# Mutating an antibody Fv against a TusA family sulfurtransferase

The starting design is an antibody Fv modelled across strands and loops of a TusA family sulfurtransferase from Candidatus Acidulodesulfobacterales. Nothing here is measured: structures and outcomes alike are computed.

Target: MAEEKDLENEKPDEILDVVGEVCPNTELMAEKKLSKMKVGQVLEVYTDHEAAIENSFPSMLNKLKYPYYVIKTGPRKYTLKIRKTS

Starting design: VH: EVQLVESGGGLVKPGGSLRLSCAASGFTFSSSEINWVRQAPGKGLEWVGRIGSKSSGSPTDYAAPVKGRFTISRDDSKNTLYLQMNSLKSEDTAVYYCTTLLYDTDGLRPFDYWGQGTLVTVSS VL: QSVLTQPPSVSGAPGQRVTISCTGSSSNIEAYDVVYWYQQLPGTAPKLIIYGDNRRLSGVPDRFSASKSGPSASLAITGLQAEDEADYYCQSYDESLDDEMVFGTGTKVTVL

Modelled complex:
Amino acid sequence: MAEEKDLENEKPDEILDVVGEVCPNTELMAEKKLSKMKVGQVLEVYTDHEAAIENSFPSMLNKLKYPYYVIKTGPRKYTLKIRKTS
Amino acid sequence: EVQLVESGGGLVKPGGSLRLSCAASGFTFSSSEINWVRQAPGKGLEWVGRIGSKSSGSPTDYAAPVKGRFTISRDDSKNTLYLQMNSLKSEDTAVYYCTTLLYDTDGLRPFDYWGQGTLVTVSS
Amino acid sequence: QSVLTQPPSVSGAPGQRVTISCTGSSSNIEAYDVVYWYQQLPGTAPKLIIYGDNRRLSGVPDRFSASKSGPSASLAITGLQAEDEADYYCQSYDESLDDEMVFGTGTKVTVL
Repeated sequence: MAEEKDLENEKPDEILDVVGEVCPNTELMAEKKLSKMKVGQVLEVYTDHEAAIENSFPSMLNKLKYPYYVIKTGPRKYTLKIRKTS
Repeated sequence: EVQLVESGGGLVKPGGSLRLSCAASGFTFSSSEINWVRQAPGKGLEWVGRIGSKSSGSPTDYAAPVKGRFTISRDDSKNTLYLQMNSLKSEDTAVYYCTTLLYDTDGLRPFDYWGQGTLVTVSS
Repeated sequence: QSVLTQPPSVSGAPGQRVTISCTGSSSNIEAYDVVYWYQQLPGTAPKLIIYGDNRRLSGVPDRFSASKSGPSASLAITGLQAEDEADYYCQSYDESLDDEMVFGTGTKVTVL
């Protein structure tokens, strides 16, 4: 898993709110957003879906080789930071 | 415009019951986690409980002092949150707020929203 | 039952820096990645102003900052102004209590 701690406080270039969504929609919406972003940019994603944080996002981002960092902001509250590197 | 409006507060004797409502508008209610927070007059904030989003199965959690006496529910068709309070005690006297944290797609940061509060007084 | 400890009050002259401590434990502040800070002006509902390390909500000036270390957190206000006079609460969750939300005891900030 490619986590990058420096992402935690980096200002995002784009935001995606997928609170209330479930897999596979969570990671598919993020992948679509990332495909339209420029290399080097940071996407900040909000989700309440634990399965997406535990499985779907890591799986997708590891295949893309995009660094990411997960912040648990509370119970069922997650902020995911992703750097588009390619 | 996002709004939360509490209602149903009033004076009740110990052992009595009240039902509070929180009417919501301006956001997708079913996708939200909503919390009840209370504040006794001249005192600090105290969490009462929460109900999660519909996609999470609407799970409820309660603070220890109210567990077993209070029940949180949501009616997504009416965009309304409820707090059923039973076996009320004098220490339940407080202003009760409903509150949620929403993400604004036009901004880079979330916003929290609170109702104006509704006063519950438990006194003999 | 779980509570985060804050000083009851702090004060400073206009332009000064004040800090508000928030002390918790291994089951709350230390167990979660972020601490939330609320401002409550007299006669109003609380308002979230900052969470985590300097994730300020819209309209909150950069003279407000926050940090946490281990079981403790801190809010700092630099360039203190009259409108900063309010009650401030920290907030975390407690994993030993099924992730209950827990608030601090509250701190009144007075501008001299």

Numbering is sequential along each chain, and residues without a chain label belong to the target.

Heavy-chain Y103 lies against D17, V19 and Y46, while heavy-chain S53 and S55 hydrogen-bond to D48 and the G20 backbone. Heavy-chain D61 forms a salt bridge with R76, which also has the like charge of heavy-chain R50 nearby. Light-chain V34, Y36, Y93 and D99 gather around T73, G74 and P75, and light-chain R55 pairs with E44, close to K81.

## Heavy-chain S55D and light-chain D53N

Together, these mutations are expected to lower affinity. Heavy-chain S55 bonds to the G20 backbone, whereas light-chain D53 only grazes N9. The new design cannot be placed reliably. An aspartate near acidic E21 and D48 may be repelled, but either mutation could be responsible.

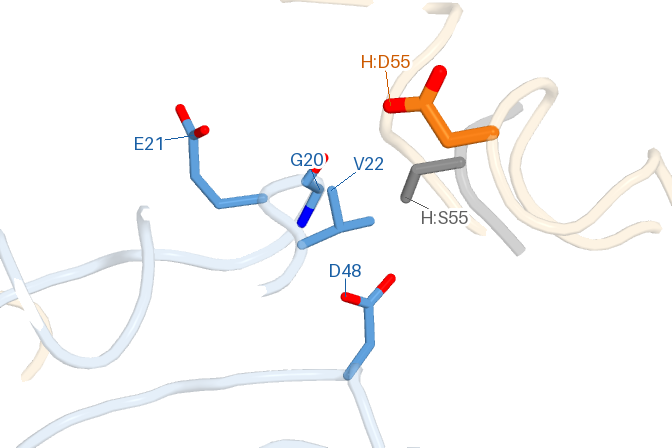
Heavy-chain S55D overlaid on the earlier pose near G20, E21, V22 and D48, with the old side chain gray, the new one orange and target residues blue. These views use one predicted model apiece and draw its polar contacts as dashes; the description keeps to bonds found in a majority of the models.

## Heavy-chain Y103W

Once Y103W is introduced, the predicted interaction weakens. This CDR-H3 tyrosine spans D17, V19 and Y46, and with tryptophan the binding mode becomes uncertain. The larger ring may fit poorly, so being aromatic does not seem sufficient.

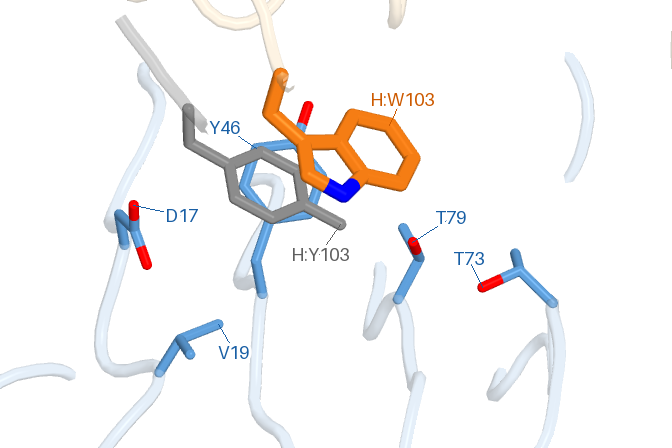
Heavy-chain Y103W with D17, V19, Y46, T73 and T79.

## Light-chain D33E and D53H

If this pair is introduced, binding is predicted to weaken. Light-chain D33 hydrogen-bonds to the K72 backbone, and glutamate's extra carbon could spoil that geometry. Histidine also alters the marginal contact with N9. No dependable pose emerges to separate the two effects.

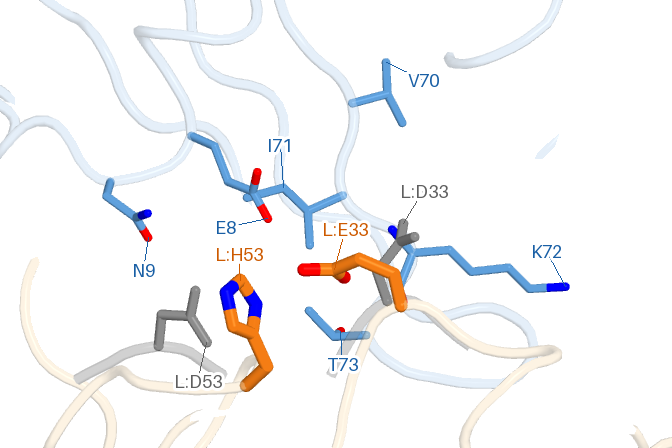
Light-chain D33E and D53H overlaid on the earlier pose near E8, N9, K72 and T73.

## Heavy-chain S31N

S31N is expected to raise affinity. Serine and asparagine both just brush V19 and G20 from CDR-H1. The gains appear elsewhere: heavy-chain E33 forms a salt bridge with R76, and heavy-chain P110 settles against Y46. This suggests a small shift in how the Fv sits. The design becomes the current lead.

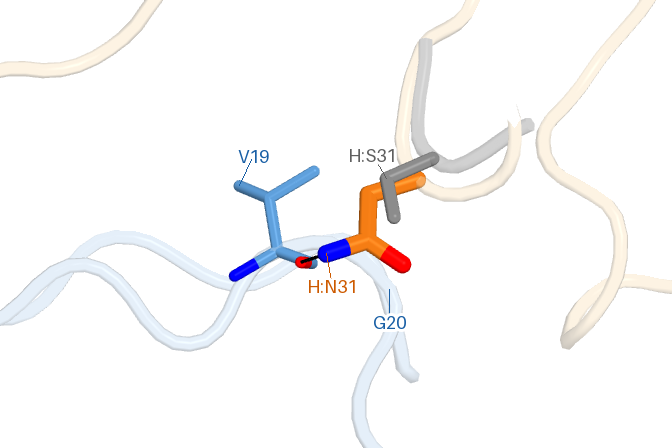
Heavy-chain S31N beside V19 and G20.

## Light-chain Y36V

With Y36V, the modelled interaction weakens sharply. This CDR-L1 tyrosine both rests on T73 and hydrogen-bonds to its backbone. Valine lacks the reach and the hydroxyl, which probably explains why no convincing pose remains.

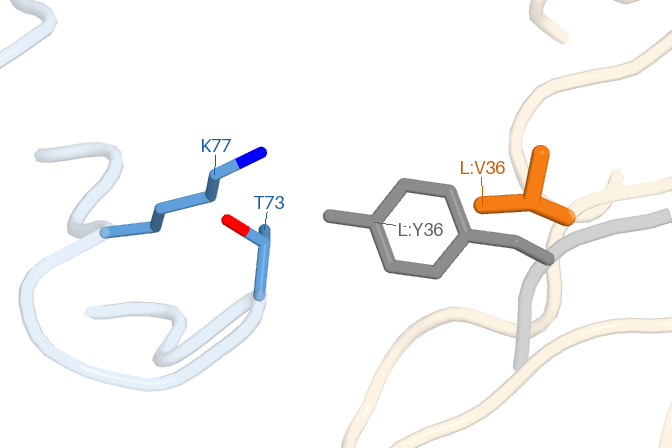
Light-chain Y36V with T73 and K77.

## Heavy-chain Y103P

If Y103P is introduced, predicted binding falls below that of the current lead, and the pose is unresolved. Proline cannot cover D17, V19 and Y46 as tyrosine does, and it constrains the loop backbone. Taken with tryptophan, this suggests a site sensitive to shape.

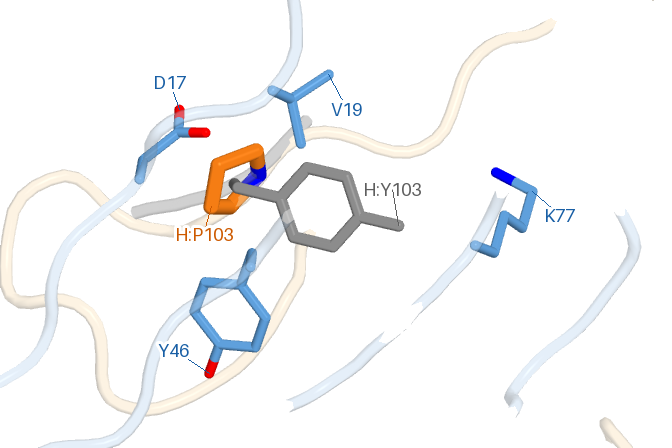
Heavy-chain Y103P overlaid on the earlier pose near D17, V19, Y46 and K77.

## Heavy-chain S55F

S55F is expected to lower affinity. In the current lead, this CDR-H2 serine sits against G20 and bonds to its backbone. Phenylalanine adds bulk, cannot make that bond and leaves the placement doubtful. Like the earlier aspartate design, it fits a preference for a small, neutral hydroxyl side chain.

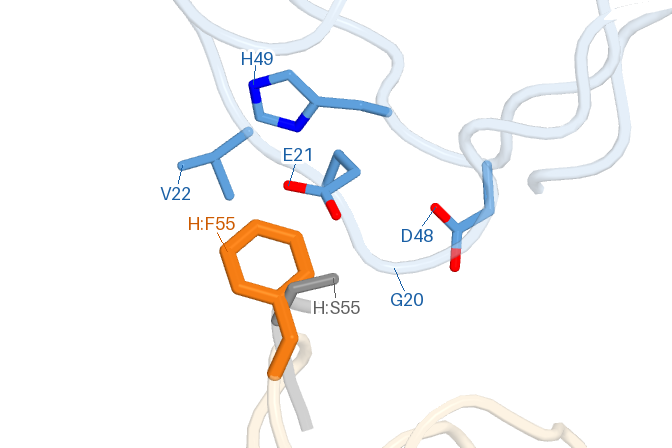
Heavy-chain S55F near G20, E21, V22, D48 and H49.

## Light-chain Y93N

Once Y93N is introduced, the predicted interaction is much weaker. The CDR-L3 tyrosine covers G74 and P75, where glycine and proline offer a good surface for a flat ring. Asparagine is probably too short and polar to substitute, and the complex has no reliable arrangement.

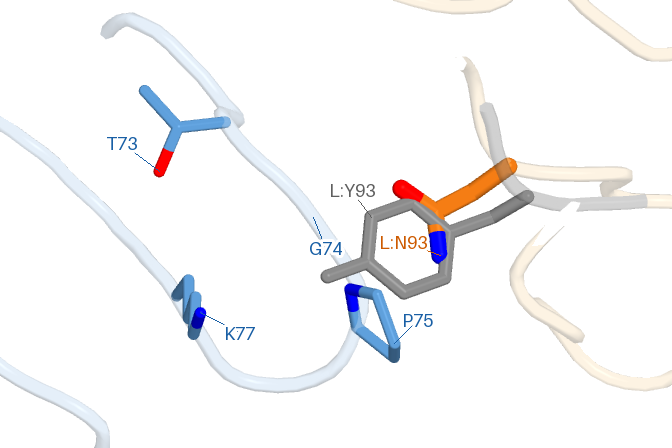
Light-chain Y93N with T73, G74, P75 and K77.

## Light-chain D53V and Y93W

If these two are introduced, binding is predicted to weaken greatly. In the current lead, light-chain D53 hydrogen-bonds to N9, which a valine side chain cannot do. Tryptophan stays aromatic but may crowd G74 and P75. With the pose uncertain, neither can be blamed alone.

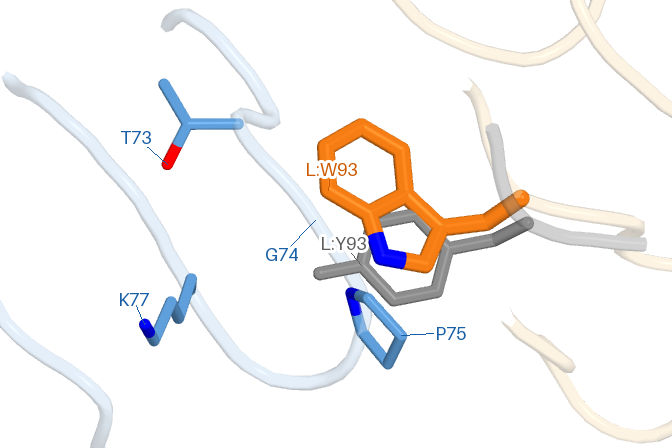
Light-chain Y93W with T73, G74, P75 and K77.

## Light-chain E95K and M101A

This pair is expected to raise affinity. Neither CDR-L3 position touches the target consistently, before or after, and the bridge from heavy-chain E33 to R76 is lost, so contacts do not explain the gain. A change in the charge or shape of this acidic loop might. Both mutations pass into the current lead.

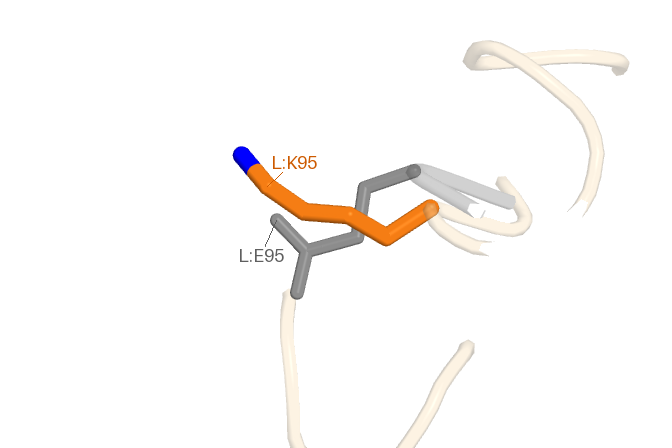
Light-chain E95K, with no target residue close enough to draw.

## Heavy-chain E33Y, L101V and L108M

Once these three are introduced, the modelled interaction weakens severely, with no trustworthy pose. In the current lead, heavy-chain E33 forms a salt bridge with K77, while heavy-chain L101 and L108 only skim K77 and I15, respectively. Losing the charge pair is a plausible cause, though it is not isolated.

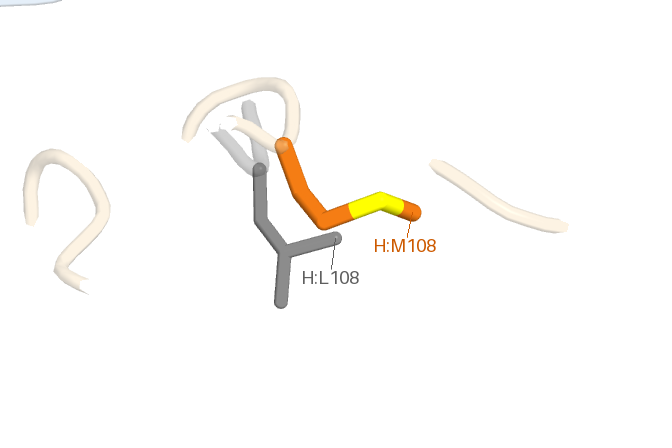
Heavy-chain L108M, with no target residue close enough to draw.

## Light-chain E100A

If E100A is introduced, binding is predicted to improve. Neither glutamate nor alanine makes a lasting target contact, so the effect is presumably indirect. Like light-chain E95K, it removes an acid from CDR-L3, perhaps easing repulsion within the loop. The current lead now carries it.

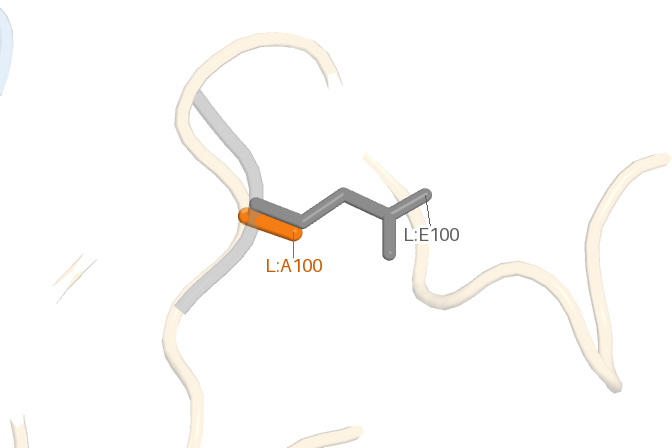
Light-chain E100A, with no target residue close enough to draw.

## Heavy-chain S53T with light-chain Y36E and Y93L

This combination is expected to lower affinity greatly, and its placement is unclear. Threonine keeps a hydroxyl but adds a methyl where serine bonds to D48. The other mutations remove both rings covering T73 through P75. Earlier single replacements of those tyrosines make their loss the likelier explanation.

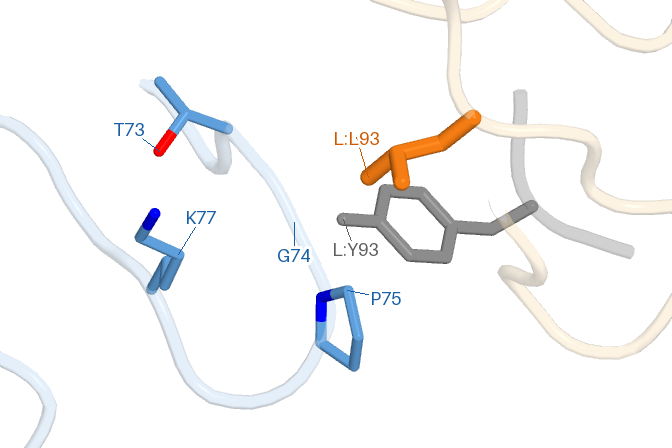
Light-chain Y93L with T73, G74, P75 and K77.

## Heavy-chain R50Q, S56N and P110F

With these mutations, the predicted interaction weakens markedly. Glutamine gives up the arginine's contact with P75 and only brushes R76. Asparagine keeps the serine's bond to D48 and adds bonds to the D48 backbone and H49, while phenylalanine takes proline's place against Y46.

Elsewhere, heavy-chain T105 and L108 gain contact with I15 and D13, respectively, and light-chain R55 loses a bond to the E8 backbone. The contacts give no clear explanation, and added hydrogen bonds evidently need not mean a better design.

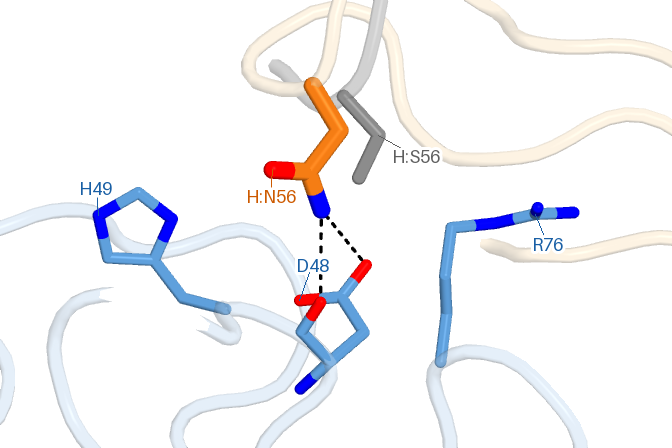
Heavy-chain S56N with D48, H49 and R76.

## Heavy-chain R109G

If R109G is introduced, binding is predicted to weaken sharply. This CDR-H3 arginine only glances off K11, too little contact to explain why the glycine design has no settled pose. The cause may lie in the loop's conformation.

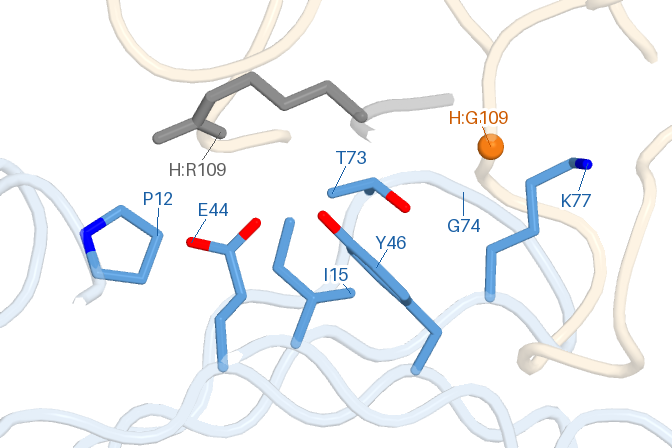
Heavy-chain R109G overlaid on the earlier pose near P12, I15, E44 and Y46.

## Heavy-chain I34M, R109G and F111K

Together, these three are expected to raise affinity. The glycine now lightly touches I15 and Y46 in place of arginine's passing contact with K11. Heavy-chain positions 34 and 111 make no persistent target contact in either form. Light-chain D53 regains its bond to N9, while heavy-chain S56 loses its bond to D48.

Since R109G alone fares so poorly, its effect depends on one or both companions. They may reshape CDR-H3, or the lysine may replace the lost positive charge. All three are kept.

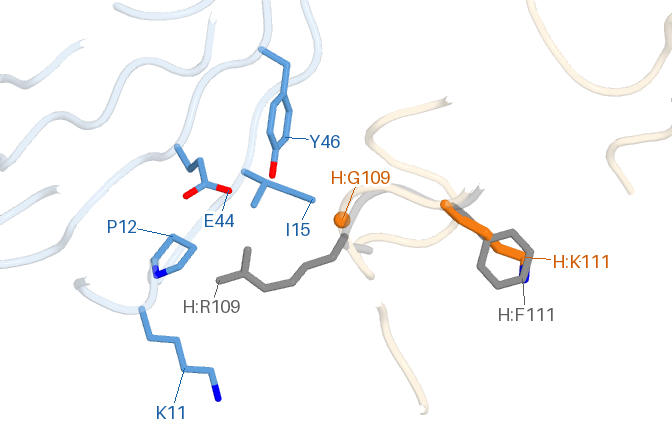
Heavy-chain R109G and F111K with K11, P12, I15, E44 and Y46.

## What this target wants from a binder

The last design is the best overall, with a confidently modelled interface and far better predicted binding than the start. It carries heavy-chain S31N, I34M, R109G and F111K, and light-chain E95K, E100A and M101A.

Final design: VH: EVQLVESGGGLVKPGGSLRLSCAASGFTFSNSEMNWVRQAPGKGLEWVGRIGSKSSGSPTDYAAPVKGRFTISRDDSKNTLYLQMNSLKSEDTAVYYCTTLLYDTDGLGPKDYWGQGTLVTVSS VL: QSVLTQPPSVSGAPGQRVTISCTGSSSNIEAYDVVYWYQQLPGTAPKLIIYGDNRRLSGVPDRFSASKSGPSASLAITGLQAEDEADYYCQSYDKSLDDAAVFGTGTKVTVL

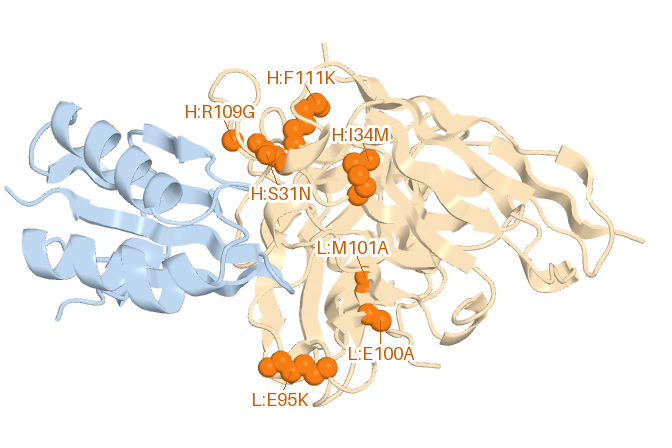
The final complex, with the target pale blue, the binder pale orange and side chains that differ from the start as orange spheres.

The predictions favor three tyrosines: heavy-chain Y103 over D17, V19 and Y46, light-chain Y36 at T73, and light-chain Y93 over G74 and P75. They also favor a small hydroxyl side chain at heavy-chain position 55 for the G20 backbone.

Around these, the final model has heavy-chain N31 against G20, S53 bonded to D48 and P110 against Y46. Complementary charges pair heavy-chain E33 with K77, heavy-chain D61 with R76 and light-chain R55 with E44, while light-chain D53 bonds to N9. Apart from heavy-chain N31, none of these is tested singly.

The predicted gains come from the edge of the interface and from positions away from it, including a less acidic CDR-L3. The predictions argue against replacing the three tyrosines, even with tryptophan, adding bulk beside G20, or introducing heavy-chain R109G without its companion mutations.